Client: Which surface of the target does the binder cover?

Consultant: Mostly a face of beta strands, with neighboring loop and helix residues, on the single-stranded DNA-binding protein from Veillonella sp. The binder is a 65-residue minibinder that meets it with two helices joined by a loop.

Client: The target sequence is: MNEVYLMGNLTKDVEIRYTKTNKMVCTYTVACSERFIAGDGTEKEVTAFVNCVSWNYDAEKVVHGKKGNRIMLNGRINTRSYEDSNNNKHYVTEVITKNVVLDTFKSNSTGDFESFGNDNKSEEVPF

The starting binder is: DKEIEERFIRSVKLNIFFFIIQIIKALMSNDSEEEKIKKIIEAIREFINTMITIIKDYIEDKKKQ

Predicted structure:
């Protein structure tokens, strides 16, 4: 079983590419934030930035995505490696979407600045 | 035709899933009762907005057939 469920906001506008076989692919990053009460009783916020890839049908649903838009998705974790020209091995972890809904009613980009203000506390991850 | 219907159903299920999780998280939080109610109202608003988006996508997909 390899199932991932994410809900959050786009960190930047969606990037669009087409393969040589004319298959649509979109890449983007979702900011997923959670609040919790730390062991010292203070409220902390943790934000994960998850790289996502959408193909064909899912790409068509996200192609117009802009920074700050709310998005929800289901997908699978994909892990891969490659070697660069210097023989350094790189590991990539990404979510390949199976279902995606882009909510165009998200209008608040100033909320991202509010999240940046809270990031100073996220360094104290209790895990 | 079936593909469009299946995608619509999956999108509706996804929206319901996240809505239920948001409600559970709000109810189980250490927040005040007023903050819990505010989070629940916001979750309801987001659920409705996302459902409208899902329906719009469905209508557009049917028009392309």
């Amino acid at each position: 079983m390899n199932e991932v469920y994410l809900m959050g906001n786009l960190t930047k506008d969606v990037e669009i590419r087409y393969t040589k076989t004319n298959k649509m692919v979109c890449t983007y990053t979702v900011a997923c934030s959670e609040r919790f009460i730390a062991g010292d009783g203070t409220e902390k916020e943790v934000t994960a930035f998850v790289n996502c890839v959408s193909w064909n049908y899912d790409a068509e649903k996200v192609v117009h995505g802009k920074k700050g838009n709310r998005i929800m998705l289901n997908g699978r974790i994909n892990t891969r490696s490659y070697e660069d020209s210097n023989n350094n091995k790189h590991y990539v972890t990404e979510v390949i979407t199976k279902n995606v809904v882009l909510d165009t009613f998200k209008s608040n980009s100033t909320g991202d600045f509010e999240s940046f203000g809270n990031d100073n506390k996220s360094e104290e991850v209790p895990f | 035709d079936k593909e469009i219907e299946e995608r619509f159903i999956r999108s509706v299920k996804l929206n319901i899933f996240f809505f239920i999780i948001q409600i559970i998280k709000a109810l189980m939080s250490n927040d005040s009762e007023e903050e819990k109610i505010k989070k629940i109202i916001e979750a309801i608003r987001e659920f409705i907005n996302t459902m409208i988006t899902i329906i719009k996508d469905y209508i557009e997909d049917k028009k392309k057939q």

How do they fit together?

Consultant: The binder's Leu14 and Phe18, on its first helix, lie against a patch around target Tyr5 and Met72. Its second helix runs past target Arg70, Val101, Phe105 and Lys61. Every structure and binding effect here is a prediction, plausible but unmeasured. Each candidate swaps binder residues in the parent, the best design so far, and is compared with it.

Client: What does Lys39 to Arg do, in the second helix?

Consultant: It is predicted to strengthen binding and becomes the parent. Lys39 has no lasting contact, and Arg39 sits near target Arg35, another positive charge, so the contacts don't explain the gain.

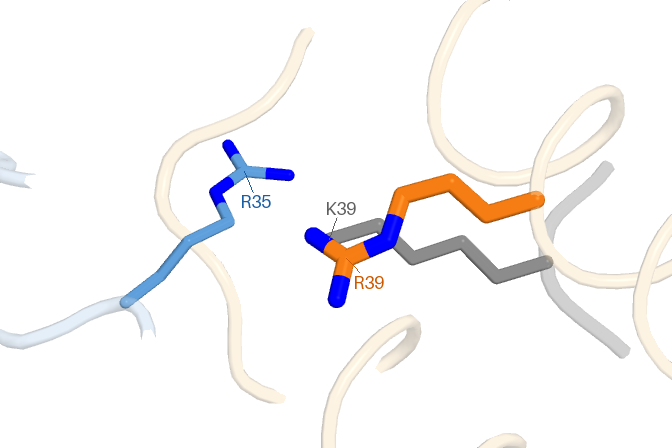
Lys39 to Arg beside target Arg35, with the old side chain gray, the new one orange and target residues blue. These views use one predicted model apiece and draw its polar contacts as dashes; the text follows the consensus of the predictions, so the two can differ.

Client: And Ser11 to Leu, Phe17 to Trp, Arg39 to Asp and Asp61 to Ile?

Consultant: That candidate is a far poorer predicted binder. Leu11 trades a hydrogen bond to target Asn99 for nonpolar contact, and Ile61 gives up a hydrogen bond to target Tyr57 and a salt bridge to Lys61. Trp17 still meets target Tyr5, and Asp39 pairs with Arg35. The lost polar bonds may outweigh that new pairing.

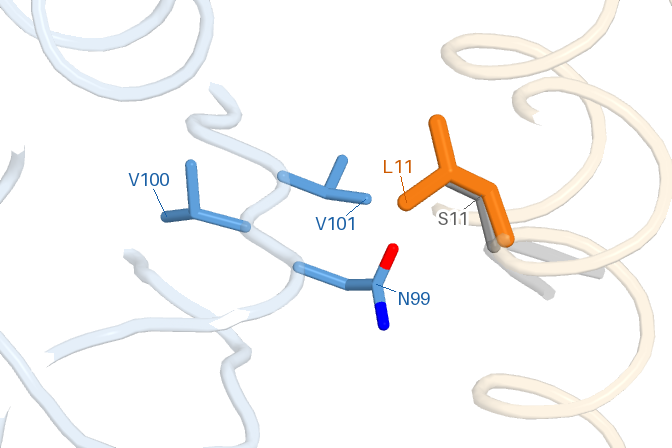
Ser11 to Leu with target Asn99, Val100 and Val101.

Client: What about Asn15 to Leu, Gln22 to Asp, Lys25 to Arg and Arg39 to Lys?

Consultant: Together they are predicted to weaken binding sharply. In the first helix, Leu15 gains contact with target Met7's neighbor on the sheet, Met72, but the shorter Asp22 hardly reaches Met7, and Arg25 only grazes the surface. Lys39 undoes the earlier gain, though the blame can't be apportioned.

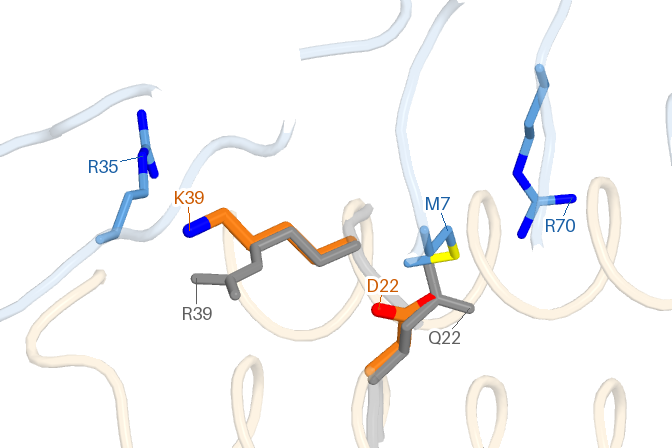
Gln22 to Asp and Arg39 to Lys with target Met7, Arg35 and Arg70.

Client: Suppose we take Leu14 to Gln, Asn15 to Asp, Lys25 to Glu and Arg39 to Tyr?

Consultant: The set is computed to be highly unfavorable, and the binder can't be placed reliably. In the parent, Leu14 nestles against target Tyr5, Met72 and Leu73. A polar side chain there, with a new acid next door, plausibly disrupts that greasy patch.

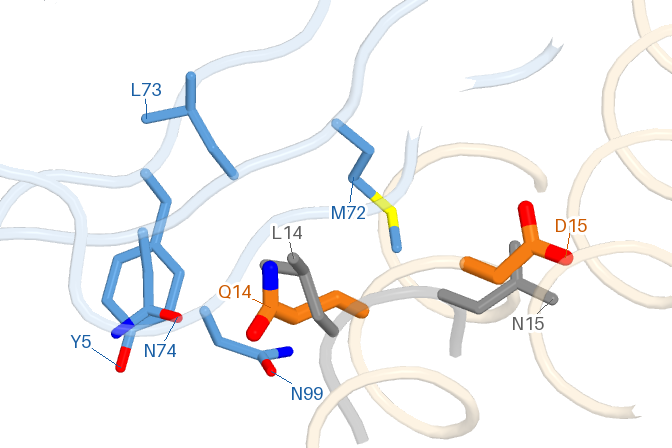
Leu14 to Gln and Asn15 to Asp with target Tyr5, Met72, Leu73, Asn74 and Asn99.

Client: How about Leu14 to His, Phe18 to Tyr, Asp31 to Tyr and Asp57 to Asn?

Consultant: It underperforms in silico. The binder shifts, and although His14 stays on the patch, Tyr18 hydrogen-bonds to target Arg70 and loses Phe18's contacts with Tyr5, Leu6 and Met72. In the loop, Tyr31 trades a salt bridge with target Arg35 for contact with Ile37 and Glu43, while Asn57 loosens from Lys61. Extra polarity on the hydrophobic face may be the cost.

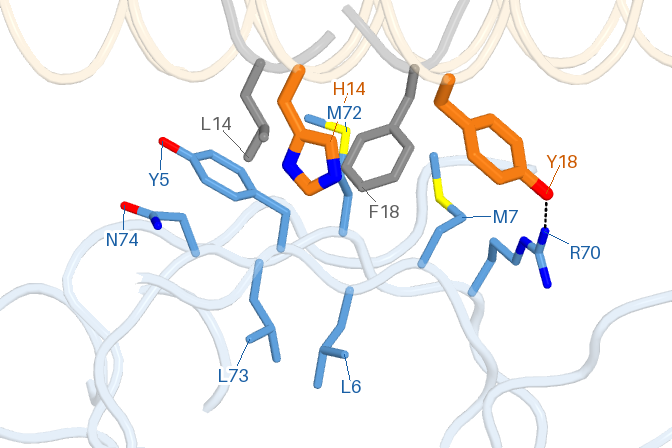
Leu14 to His and Phe18 to Tyr with target Tyr5, Leu6, Met7, Arg70 and Met72.

Client: What of Phe17 to Val alone, in the first helix?

Consultant: This swap is predicted to weaken binding. The phenyl ring rests against target Tyr5, whereas valine makes no lasting contact, probably because it is too short.

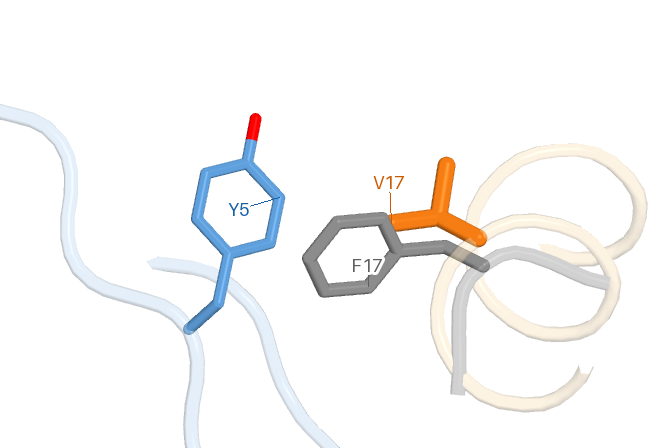
Phe17 to Val beside target Tyr5.

Client: And Ser11 to Asn, Ile41 to Lys, Glu42 to Lys and Thr53 to Ile?

Consultant: This is a better predicted binder, and all four swaps enter the parent. Thr53, in the second helix, only skims the target, while Ile53 settles against target Val101, Asp103 and Phe105. Asn11 keeps the hydrogen bond to target Asn99 and adds contact with Val101. Neither lysine engages the target. Fuller packing is a likely reason, but no swap is isolated.

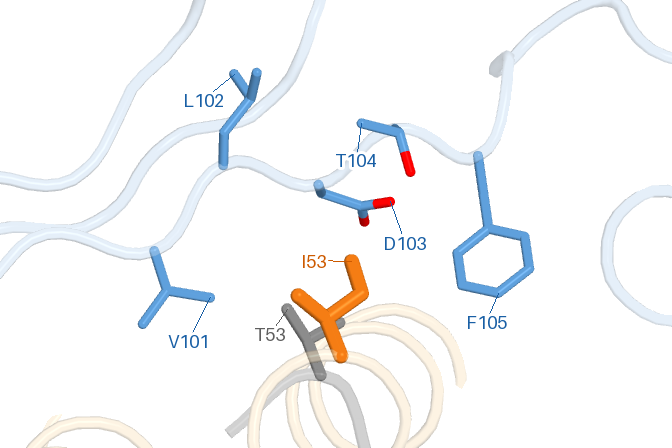
Thr53 to Ile with target Val101 through Phe105.

Client: What happens with Phe17 to Asp, Lys38 to Glu, Arg39 to Trp and Glu60 to Arg?

Consultant: It underperforms badly in silico. Asp17 abandons target Tyr5, and Arg60 brings positive charge near target Lys61, both plausible penalties. Trp39 does lean on target Arg35, while position 38 stays out of contact.

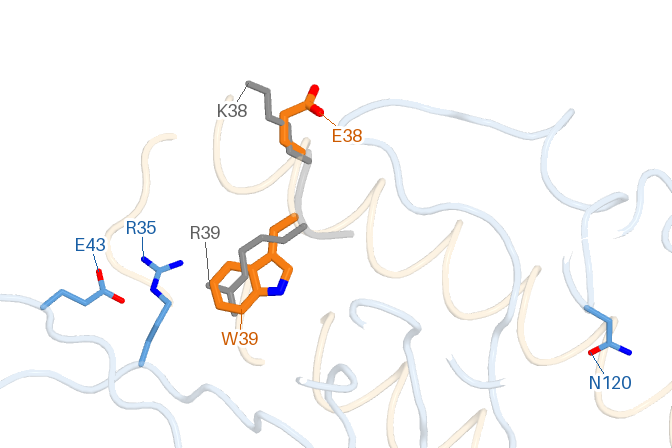
Arg39 to Trp and Lys38 to Glu with target Arg35, Glu43 and Asn120.

Client: And Gln22 to Glu, Arg39 to Asp, Lys41 to Thr and Arg45 to Met?

Consultant: The combination is computed to be unfavorable. Glu22 still touches target Met7, Asp39 forms no bridge to Arg35 this time, and positions 41 and 45 remain unengaged. The binder becomes more negative, but the contacts give no clear cause.

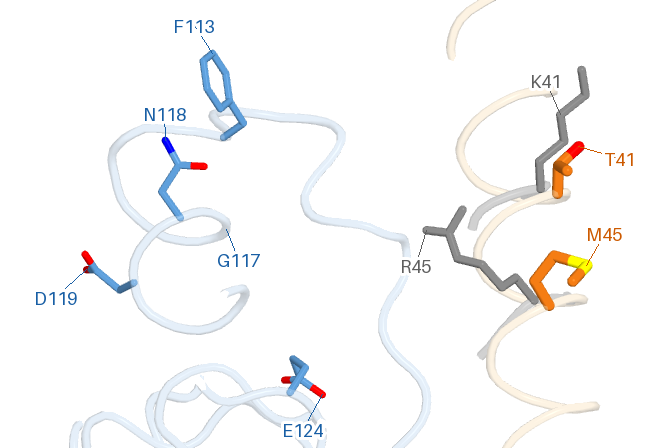
Arg45 to Met and Lys41 to Thr with target Phe113, Gly117, Asn118, Asp119 and Glu124.

Client: Does Lys56 to Leu matter, in the second helix?

Consultant: Predicted binding is essentially unchanged, so the parent stays. Neither side chain holds a contact with the target.

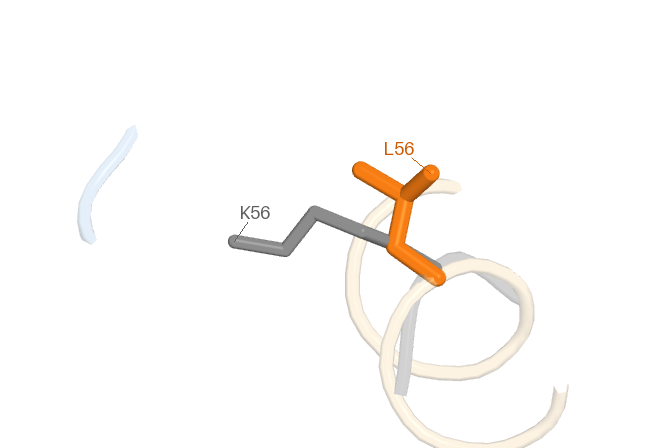
Lys56 to Leu, with no target residue near enough to draw.

Client: What about Arg39 to Lys, Lys41 to Ile, Ile53 to Asn and Asp57 to Glu?

Consultant: They are predicted to weaken binding greatly. The binder shifts, Asn53 exchanges isoleucine's packing for a hydrogen bond to target Asp103, and Glu57 loses the salt bridge to target Lys61. Both losses may matter. The reversions at 39 and 41 leave those positions' contacts as they are.

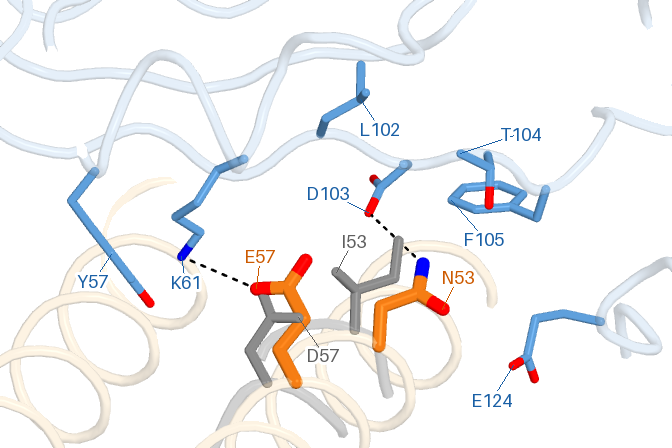
Ile53 to Asn and Asp57 to Glu with target Tyr57, Lys61, Asp103 and Phe105.

Client: And Arg45 to Tyr, in the second helix?

Consultant: It performs about level with the parent in silico and isn't kept. Unlike the arginine, Tyr45 reaches Val125 and Pro126 in the target's tail, which may be too mobile to reward contact.

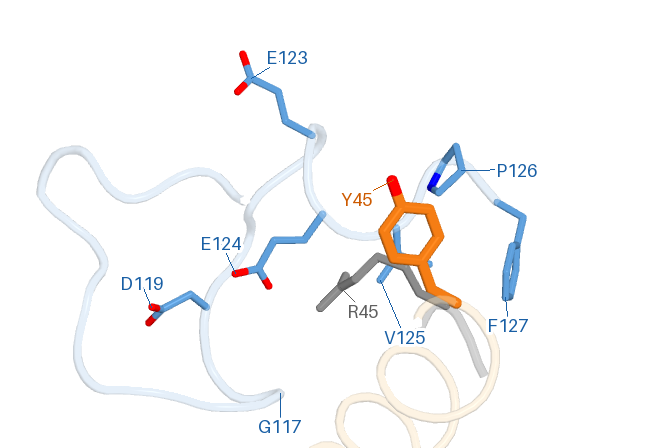
Arg45 to Tyr with the target's tail, including Val125 and Pro126.

Client: How does Asn30 to Ile fare, in the loop?

Consultant: It is computed to be roughly neutral, and the parent stands. Asn30 brushes target Ile37, Gly41 and Glu43. Ile30 sits more firmly against Glu43, but a hydrocarbon has little to offer an acid.

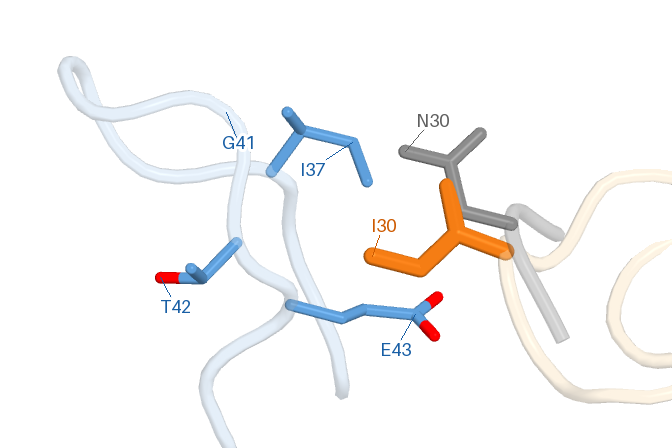
Asn30 to Ile with target Ile37, Gly41, Thr42 and Glu43.

Client: And Asn30 to Lys, Glu46 to Asp, Asn49 to His and Lys56 to Leu?

Consultant: This candidate outperforms the parent in silico and replaces it. Lys30 lies along target Ile37 and hydrogen-bonds to Gly41's backbone and, through its own backbone, to Glu43. Asp46 keeps the salt bridge to target Arg70 and adds a backbone hydrogen bond, despite nearing the negative Asp103. His49 retains contact with target Phe105. Leu56, neutral alone, stays unengaged, so the new hydrogen bonds are likelier contributors.

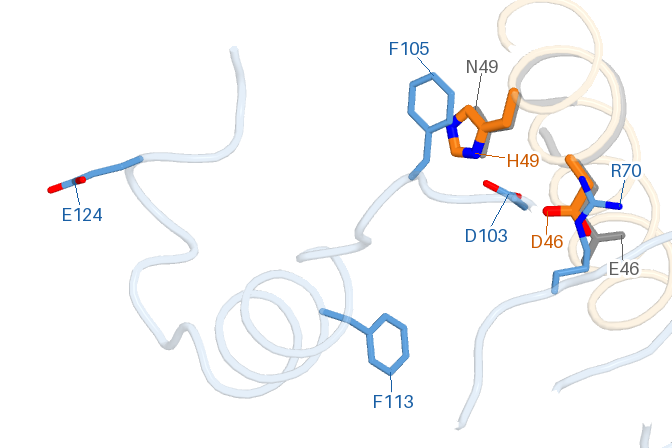
Glu46 to Asp and Asn49 to His with target Arg70, Asp103 and Phe105.

Client: What does Phe17 to Val do in this parent?

Consultant: It again gives a poorer predicted binder. Contact with target Tyr5 disappears as before, supporting the idea that the ring matters.

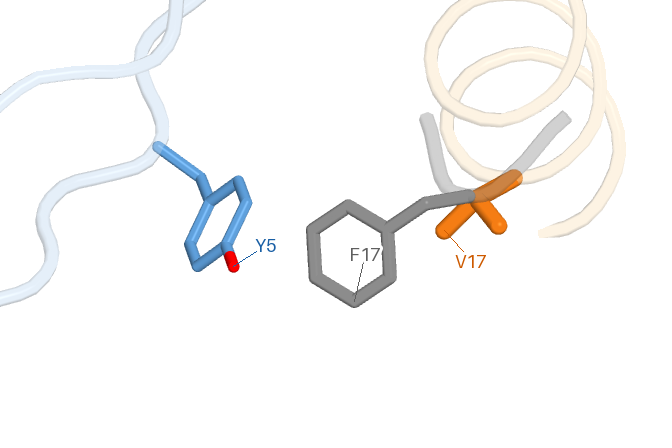
Phe17 to Val next to target Tyr5.

Client: And Ser29 to His, in the loop?

Consultant: Predicted binding hardly moves, so it isn't adopted. Ser29 just grazes target Glu43. His29 meets target Arg35, but the binder's Lys30 slips off Ile37, perhaps an even trade.

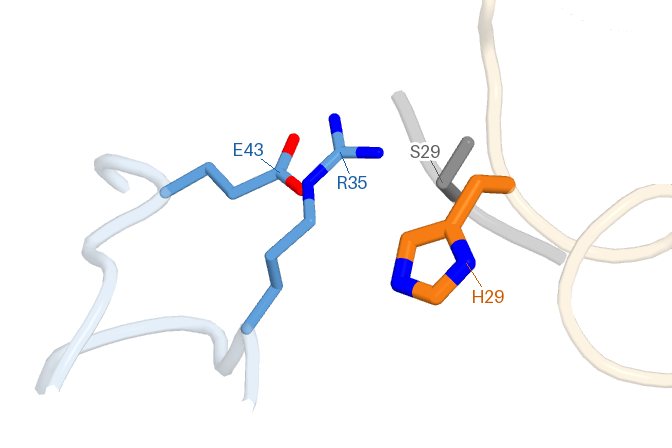
Ser29 to His with target Arg35 and Glu43.

Client: What about Ile53 to Phe?

Consultant: That single swap is computed to be strongly unfavorable. Phe53 touches target Leu102 and Asp103, losing isoleucine's hold on Val101 and Phe105. New hydrogen bonds to Asp103 form, but binder Arg10, Leu14 and Asp46 all lose contacts. The ring seems too bulky and may disturb the seating of both helices.

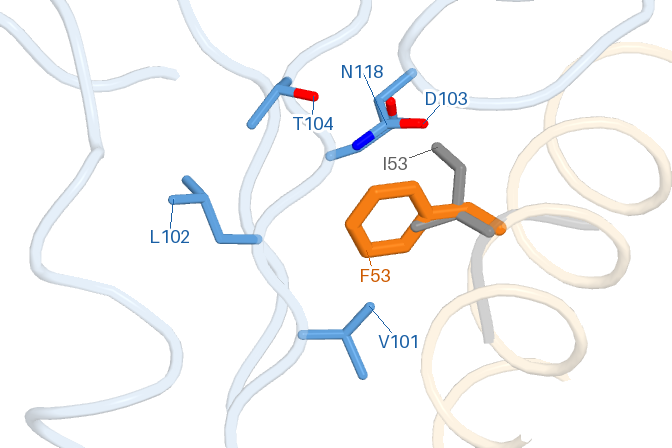
Ile53 to Phe with target Val101 through Thr104, the old binder overlaid on the new pose.

Client: And Arg7 to Tyr, Leu14 to Pro, Thr50 to Val and Ile53 to Tyr?

Consultant: The result is a much poorer predicted binder, with no trustworthy placement. In the parent, Arg7 hydrogen-bonds to target Tyr57 and Thr50 to target Arg70. Proline probably distorts the first helix at the hydrophobic patch, valine lacks threonine's hydroxyl, and Tyr53 puts another large ring where phenylalanine fits poorly.

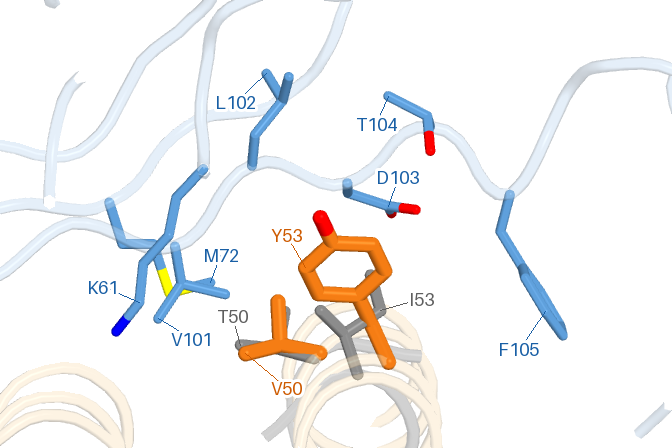
Ile53 to Tyr and Thr50 to Val with target Lys61, Met72 and Val101 through Phe105.

Client: How about Arg10 to Tyr, Phe17 to Ala, Asp31 to Glu and Arg39 to Glu?

Consultant: These are predicted to weaken binding. In the first helix, Tyr10 moves a hydrogen bond from target Asn99 to Asn74, and Ala17 leaves Tyr5. Glu31 loses the salt bridge to target Arg35, while Glu39 gains one. Binder Leu14 also loses part of its packing. Removing Phe17's ring probably contributes, given the valine results.

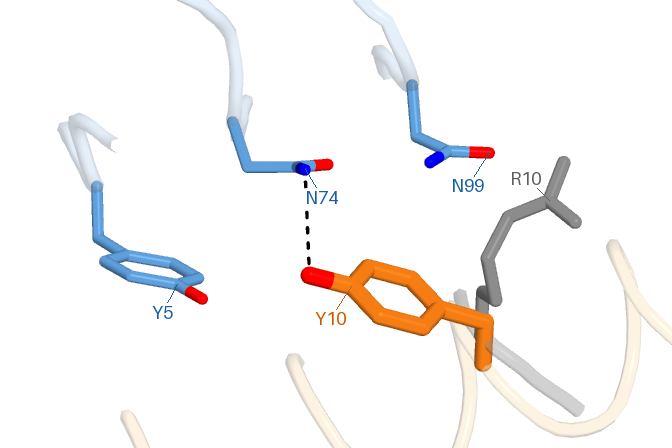
Arg10 to Tyr with target Tyr5, Asn74 and Asn99.

Client: Which design comes out best overall?

Consultant: The parent carrying Ser11 to Asn, Asn30 to Lys, Lys39 to Arg, Ile41 to Lys, Glu42 to Lys, Glu46 to Asp, Asn49 to His, Thr53 to Ile and Lys56 to Leu. It is a far better predicted binder than the start, with a confidently modelled interface.

Its sequence is: DKEIEERFIRNVKLNIFFFIIQIIKALMSKDSEEEKIKRIKKAIRDFIHTMIIIILDYIEDKKKQ

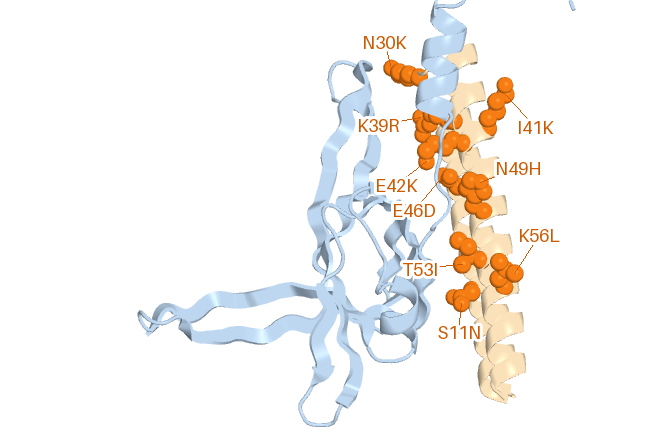
The final complex, target pale blue and binder pale orange, with side chains that differ from the start as orange spheres.

Client: So what does this target want from a binder?

Consultant: The predictions favor a hydrophobic center: binder Leu14, Phe17 and Phe18 over target Tyr5, Met7 and Met72, and a medium-sized, branched Ile53 against target Val101 and Phe105. Single swaps support Phe17 and Ile53, while the case for Leu14 and Phe18 rests on grouped ones.

Around that center they favor polar partners: binder Arg7 and Asp61 at target Tyr57, Arg10 at Asn99, Asp46 at Arg70, Asp57 at Lys61, and Lys30 reaching the backbone of Gly41. Arginine is preferred to lysine at binder position 39, for reasons the contacts leave open.

They disfavor small side chains at 17, a bulky ring at 53 and, less certainly, polar residues or proline at 14. Added hydrophobic character at 30, 45 or 56 brings no predicted gain alone.